# An antibody Fv against a LysR family regulator

The binder covers a largely helical surface of a LysR family transcriptional regulator from Hyphomicrobiales, where acidic side chains border a hydrophobic patch and a short loop. All structures and binding effects described here are inferred by computation, not observed.

Target: MDAEALNTFLTVYRQRGFSNAARVLNRTQPAISHRISLLEQELGIPLFERMSTGIALSQAGRVLLPYP

Starting Fv: VH: QVQLVQSGGGLVKPGGSLRLSCAASGFTLSDYYMSWIRQAPGKGLEWVSDIRLNSDYAEYADFVKGRLTISRDNVKNSMYLHMNSLRVEDTAVYYCARRGLGFAVWGQGTLVTVSA VL: EIVMTQSPGTLSLSPGETATLSCRASQMVRIILIAWYQQRRGQAPRLLIYGASLRATDTPDRFRGSGSGTDFILTISRLEPEDFAVYYCQYARAGSPTFGQGTKLEIK

Predicted complex (target, then binder):
């Protein structure tokens, strides 16, 4: 997992959404979503919970959040 | 209560086939990557196969070489390992396991014995 | 492919002692994907540690994981009779997870 993938994850969390993260990182939302998907495929677990509203961390997301 | 219950093992001759079953209760199986892991008698743990969540995409260890196929039945909340062209070296206890950060939920194991 | 090498192969200790089990990856690995398992004879493996240092549900606090880079340690303090079992480390990357070959912790 490289620093760019981790930064993308943190930005989605901090900005409370994929669209917001895309705006801040000057990327398209599909590019942000793809980068998160690649990270999740490596880990074999989602980083965010599926929710009707908002953004919530999964168990893996909560562990990854304090990662140096 | 989260649980995986296995069935379907047994004794087969080389070249034979078996289907192992792994039934989940207490959770929706398709929400997780699921795996098969085996252990030959007196040996260590060896990963066999994964199937991704909400997908039929599967990956396999090189040593199975297309002889084993993992599948999932969401209606029955179960997954299967379809074993074909079995060899003596496939003799092992086969575990199904639910993936997380590590494998926290394991089935009880099913013995497969391949012997002439 | 990442190879996980455990040492020692066998560790003989008495109850009450402290066990130190080592696991080395063949290259740098993501610590979030490092796991440790206990397997008692005749039983399925049991997850003890995930994320290199986080205890799984029902893992006693005498089990402590540590390490980074390529070197990982499981420390078991105040050994109980039920702790004498085989221990496996794992790099739990999806699609290619690899287990170490195991360390047998046996009673002296």
């Amino acid at each position: 997992m490289d620093a760019e993938a981790l930064n993308t994850f943190l930005t989605v969390y901090r900005q409370r959404g994929f669209s917001n993260a895309a705006r801040v990182l000057n990327r398209t939302q599909p590019a942000i979503s793809h980068r998160i998907s690649l990270l999740e495929q490596e880990l074999g677990i989602p980083l965010f919970e599926r929710m009707s509203t908002g953004i919530a961390l999964s168990q893996a997301g909560r562990v990854l959040l304090p990662y140096p | 209560q989260v649980q995986l219950v296995q069935s379907g093992g047994g004794l087969v001759k080389p070249g034979g086939s078996l289907r192992l079953s792994c039934a989940a209760s207490g959770f929706t199986l398709s929400d997780y990557y699921m795996s098969w892991i085996r252990q030959a008698p007196g040996k260590g743990l060896e990963w066999v196969s994964d199937i991704r969540l909400n997908s039929d995409y599967a990956e396999y260890a090189d040593f199975v070489k297309g002889r084993l196929t993992i599948s999932r039945d969401n209606v029955k909340n179960s997954m299967y390992l379809h074993m074909n062209s079995l060899r003596v070296e496939d003799t092992a206890v086969y575990y199904c396991a639910r993936r997380g950060l590590g494998f926290a939920v394991w089935g009880q194991g099913t013995l497969v014995t391949v012997s002439a | 492919e990442i190879v996980m090498t455990q040492s020692p192969g066998t560790l003989s200790l008495s109850p009450g002692e402290t066990a130190t089990l080592s696991c080395r990856a063949s290259q740098m690995v993501r610590i979030i994907l490092i796991a440790w398992y206990q397997q008692r004879r005749g039983q399925a493996p049991r997850l003890l540690i995930y994320g290199a240092s986080l205890r799984a549900t029902d893992t006693p606090d005498r089990f402590r994981g540590s390490g980074s880079g390529t070197d990982f340690i499981l420390t078991i303090s105040r050994l109980e009779p039920e702790d004498f079992a085989v221990y496996y480390c794992q790099y739990a990357r999806a699609g290619s997870p690899t287990f170490g070959q195991g360390t047998k912790l046996e009673i002296k």

Binder residues are marked HC (heavy chain) or LC (light chain) and numbered sequentially along each chain; unmarked residues are the target's. Each mutant is compared with the template, the best design so far.

## Around Gln41, Leu43 and Pro46

HC Arg52Asn shortens a CDR-H2 side chain that rests against Gln41. The predicted binding verdict is unfavorable. No reliable pose emerges, so the cause is uncertain, though asparagine may lack the reach.

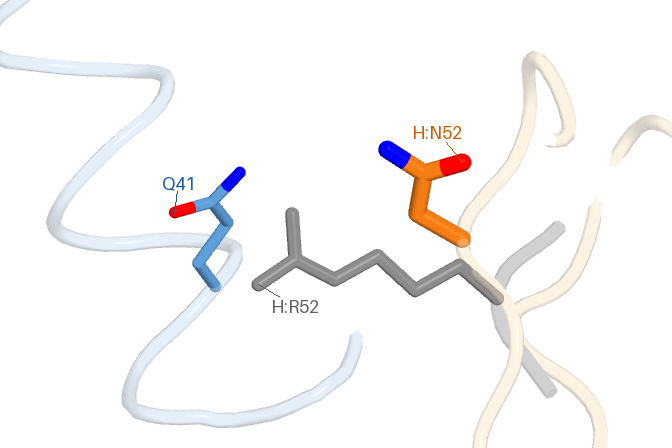
HC Arg52Asn beside Gln41, with the old side chain gray, the new one orange and target residues blue. The close-ups each come from a single predicted structure, whose polar contacts are dashed; a bond that most other predictions lack is treated as absent in the text.

LC Leu33Lys, at a CDR-L1 contact with Leu43, greatly weakens predicted binding. The model cannot place this mutant with confidence; a charge against a hydrocarbon side chain is plausibly costly.

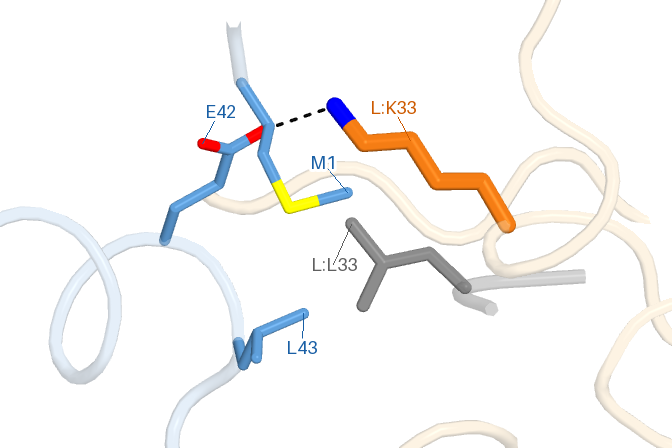
LC Leu33Lys with Met1, Glu42 and Leu43.

HC Leu53Tyr replaces the CDR-H2 leucine lying on Pro46. In this variant, modelled binding is weaker than in the template. The pose is again uncertain, so crowding by the ring is only a guess. The starting design remains the template.

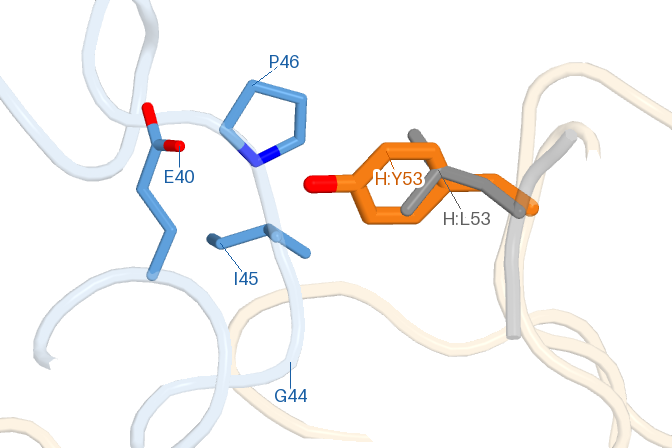
HC Leu53Tyr with Glu40, Gly44, Ile45 and Pro46.

## CDR-H3 and the hydrophobic patch

HC Leu101Phe alters a residue touching Ala60 and Val63. For predicted binding, the edit is beneficial, and it is carried forward. The ring keeps those partners and adds Leu43 and Ile45, probably filling the nonpolar patch more completely. Meanwhile, LC Ile32 and LC Leu54 trade Val63 for Tyr67, LC Arg93 forms a salt bridge with Glu42, and LC Arg30 loses its hydrogen bond to Met1.

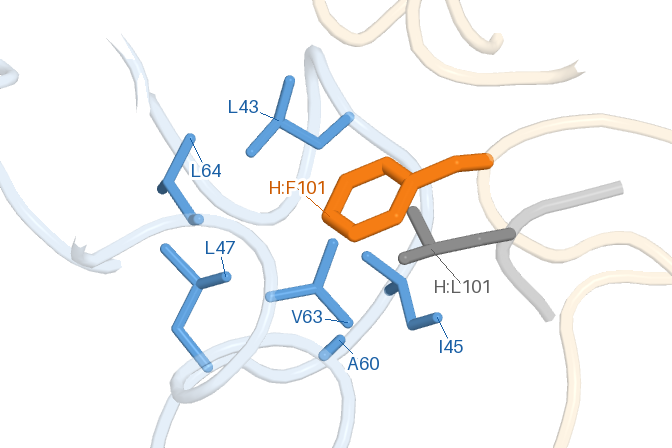
HC Leu101Phe among Leu43, Ile45, Ala60, Val63 and Leu64.

HC Gly100Tyr adds a side chain where glycine only grazes Leu43 and Ile45. Once it is introduced, the Fv is predicted to bind more tightly. Tyrosine settles against Ile45 and Ala60, apparently covering surface that glycine leaves bare. The template now carries both CDR-H3 edits.

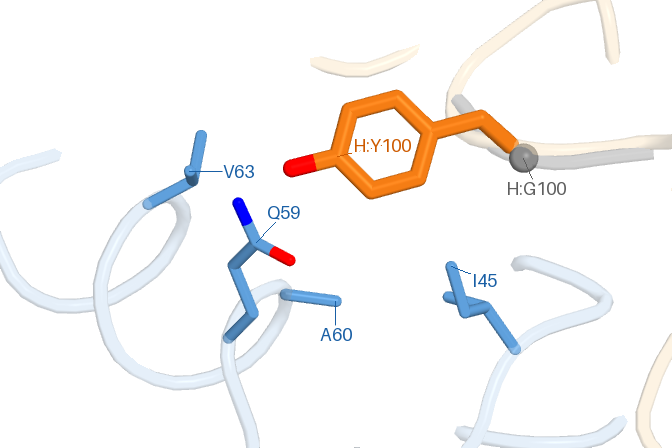
HC Gly100Tyr with Ile45, Gln59, Ala60 and Val63.

## The Leu64 and Ala60 side

LC Ile32Leu rearranges a CDR-L1 side chain spanning Leu64 and Tyr67. Here the edit sharply lowers computed binding. Leucine keeps Leu64 but misses Tyr67, and HC Arg99 leaves Gly44, although HC Tyr100 gains a hydrogen bond to the Ala60 backbone. Since the two side chains are isomers, shape seems to matter beyond hydrophobicity.

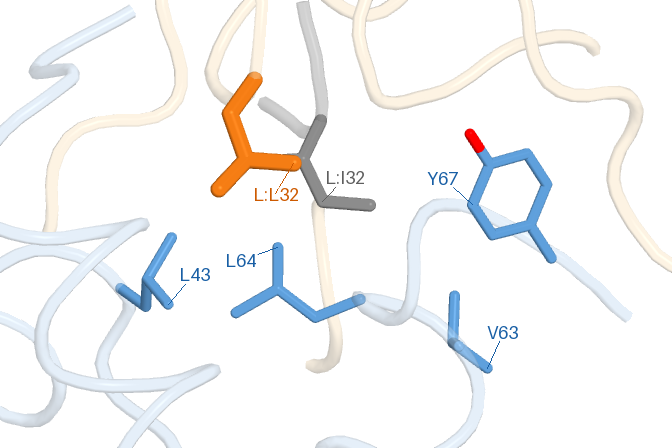
LC Ile32Leu with Leu43, Val63, Leu64 and Tyr67.

HC Tyr100Phe removes the hydroxyl from the ring on Ile45 and Ala60. The modelled verdict on binding is unfavorable. Phenylalanine keeps these contacts and adds Gln59 and Val63, but LC Arg30 loses the template's salt bridge to Asp2, and LC Ile32 leaves Leu64. The hydroxyl may help seat the ring, though the template shows no steady hydrogen bond from it to the target.

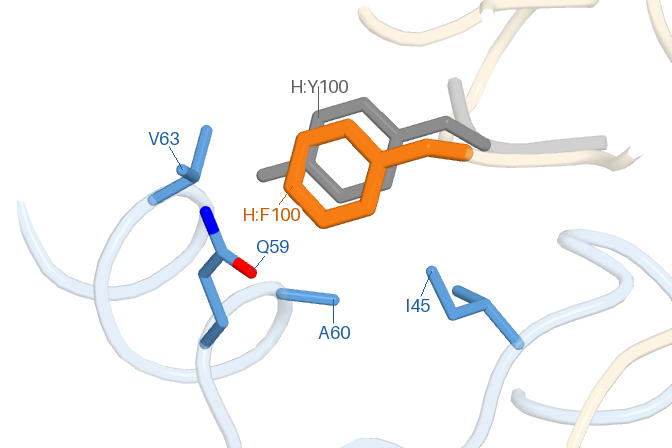
HC Tyr100Phe with Ile45, Gln59, Ala60 and Val63.

## Beside Gln41 and Glu42

HC Arg52Leu, a nonpolar replacement at the Gln41 contact, is predicted to weaken binding severely. Leucine finds no lasting partner on the target, and HC Phe101 slips off Leu43. Asparagine and leucine are both shorter and uncharged, suggesting that arginine's length, charge or both suit this polar spot.

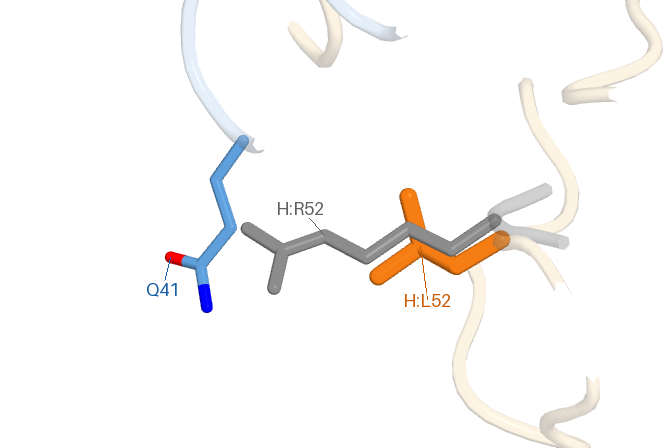
HC Arg52Leu beside Gln41.

LC Tyr91Arg changes a CDR-L3 residue that just brushes Glu42. In this variant, computed binding is far weaker than in the template. Arginine makes no stable target contact despite the nearby acid, while LC Ile32 loses Leu64 and LC Leu33 loses Leu43. The tyrosine may serve to brace CDR-L1.

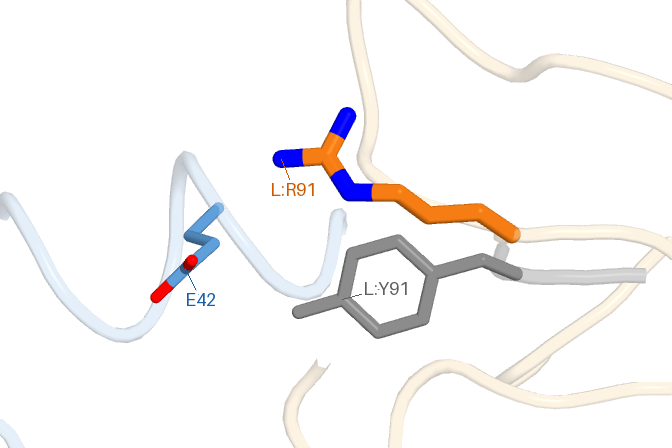
LC Tyr91Arg beside Glu42.

## The light chain between Asp2 and Tyr67

LC Ile31Arg replaces a CDR-L1 residue that leans on Tyr67. As far as predicted binding goes, it is detrimental. Arginine keeps that contact and adds hydrogen bonds to Tyr67, but the Asp2 salt bridge disappears, HC Phe101 loses Leu43, and LC Ile32 loses Leu64. These losses probably outweigh the local gain.

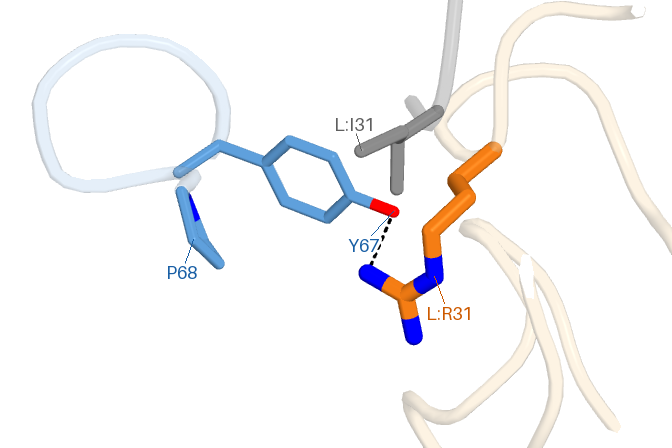
LC Ile31Arg with Tyr67 and Pro68.

LC Arg30Thr removes the CDR-L1 charge that pairs with Asp2 and Glu42. With it, the Fv is expected to be a much weaker binder. Threonine touches Met1 and hydrogen-bonds to its backbone, apparently a poor exchange for the salt bridges. LC Ile32 also parts from Leu64.

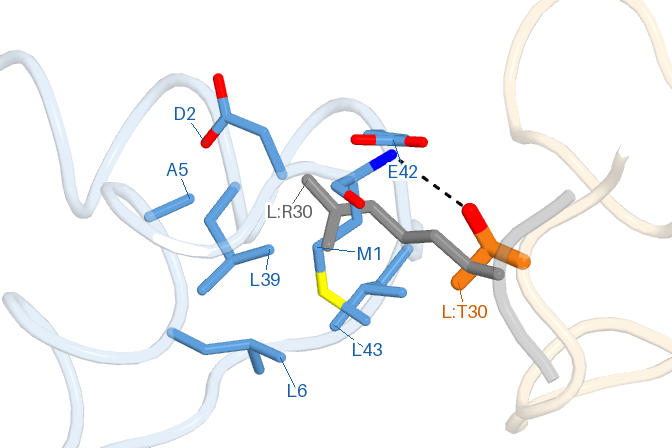
LC Arg30Thr with Met1, Asp2, Glu42 and Leu43.

LC Ile32Trp puts a large ring where isoleucine meets Leu64 and Tyr67. Here predicted binding falls steeply. Tryptophan, like leucine, keeps only Leu64, and Tyr67 also loses its contact with LC Leu54 and its hydrogen bond to the LC Gly51 backbone. Isoleucine's branching seems to hold Tyr67 in a way that neither replacement does.

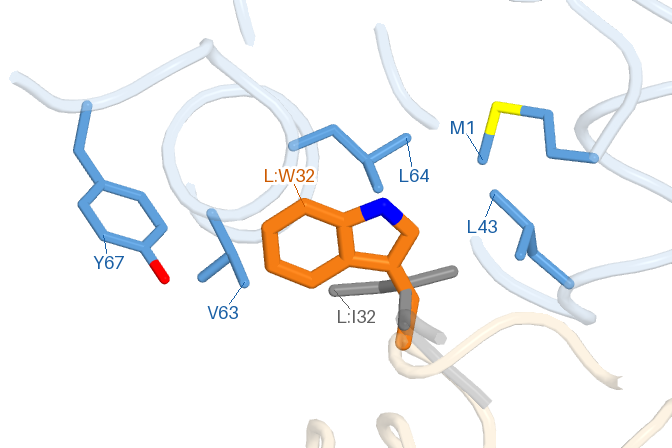
LC Ile32Trp with Leu43, Val63, Leu64 and Tyr67.

LC Tyr50Leu alters a framework residue in marginal contact with Val63 and Tyr67. The computed binding verdict is strongly unfavorable. The complex adopts a different pose, with the leucine against Leu43. The tyrosine may support the original arrangement, but its slight contacts do not explain so large an effect.

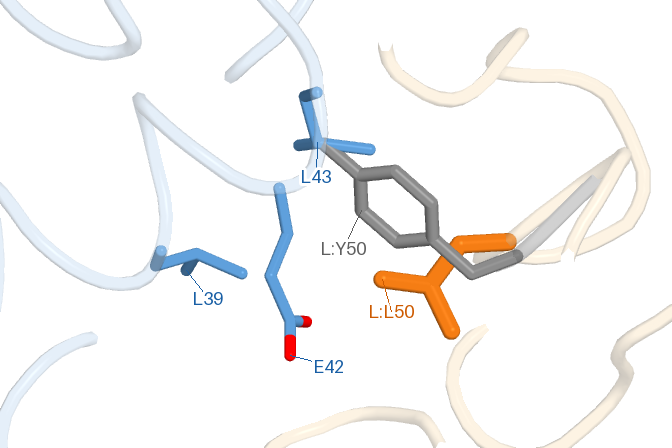
LC Tyr50Leu with Leu39, Glu42 and Leu43, the old binder laid onto the new pose.

## Facing Glu42

LC Arg30Ile, a hydrophobic replacement for the partner of Asp2 and Glu42, greatly weakens modelled binding. Isoleucine lies against Met1 and Glu42 but cannot form salt bridges, and LC Ile32 again leaves Leu64. Together with the threonine mutant, this points to a need for a long, positive side chain.

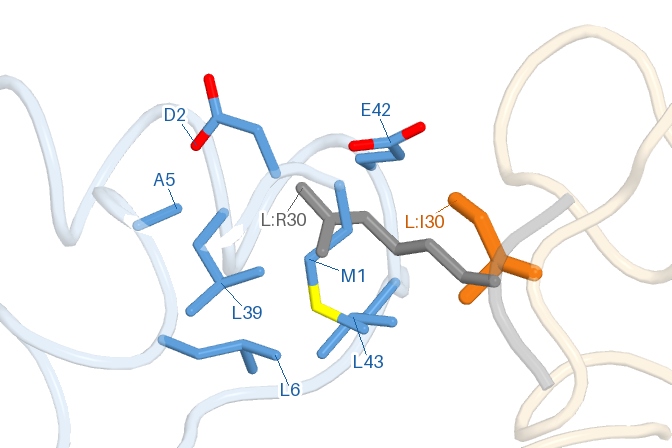
LC Arg30Ile with Met1, Asp2, Glu42 and Leu43.

LC Arg93Met neutralizes a CDR-L3 side chain lying along Glu42. In this variant, predicted binding is much weaker than in the template. Methionine still touches Glu42, while LC Arg30 gains Met1 and loses its salt bridge to Asp2. Positive charge near the acids probably matters, even though the LC Arg93 salt bridge seen earlier is not a steady feature of this template.

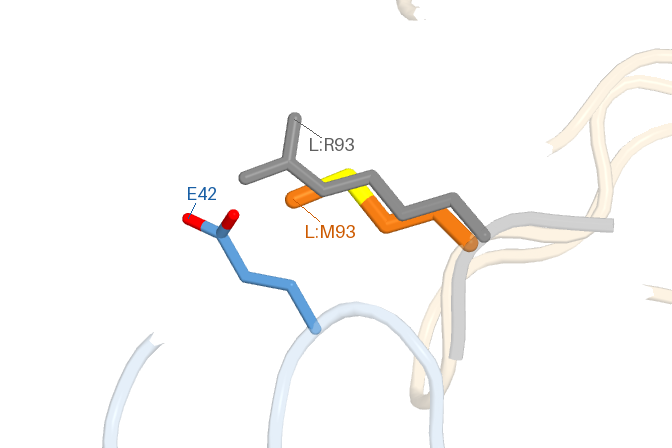
LC Arg93Met beside Glu42.

## The interface as a whole

The best design is HC Gly100Tyr + HC Leu101Phe. It is predicted to bind far better than the starting Fv, with a confidently modelled interface.

Final Fv: VH: QVQLVQSGGGLVKPGGSLRLSCAASGFTLSDYYMSWIRQAPGKGLEWVSDIRLNSDYAEYADFVKGRLTISRDNVKNSMYLHMNSLRVEDTAVYYCARRYFGFAVWGQGTLVTVSA VL: EIVMTQSPGTLSLSPGETATLSCRASQMVRIILIAWYQQRRGQAPRLLIYGASLRATDTPDRFRGSGSGTDFILTISRLEPEDFAVYYCQYARAGSPTFGQGTKLEIK

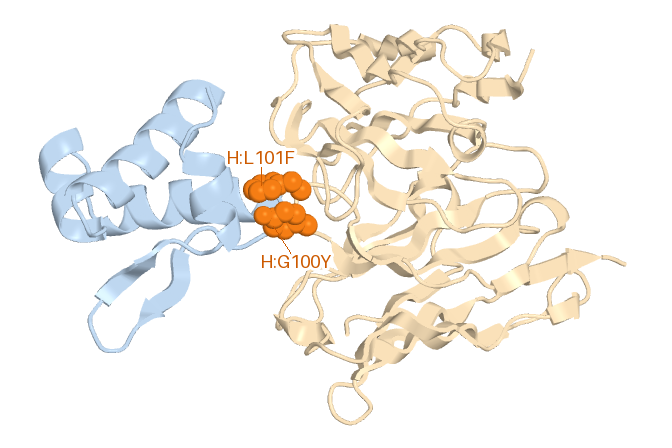
The final complex, with the target pale blue, the binder pale orange and the side chains that differ from the start as orange spheres.

The predictions favor aromatic rings on the patch formed by Leu43, Ile45, Ala60 and Val63: phenylalanine at HC 101 and tyrosine, ahead of phenylalanine, at HC 100. Around it they favor aliphatic contacts, with LC Ile31 on Tyr67, LC Ile32 across Leu64 and Tyr67, LC Leu33 on Leu43 and HC Leu53 on Pro46. At the polar rim they favor arginine, at LC 30 for Asp2 and Glu42, LC 93 for Glu42 and HC 52 for Gln41. Hydrogen bonds from HC Arg99, LC Gly51 and LC Ala94 persist in the final model, but these positions are untested.

The predictions argue against neutralizing the rim arginines, adding charge at LC 31 or LC 33, reshaping LC Ile32, enlarging HC Leu53, or replacing LC Tyr50 and LC Tyr91 merely because they make little contact.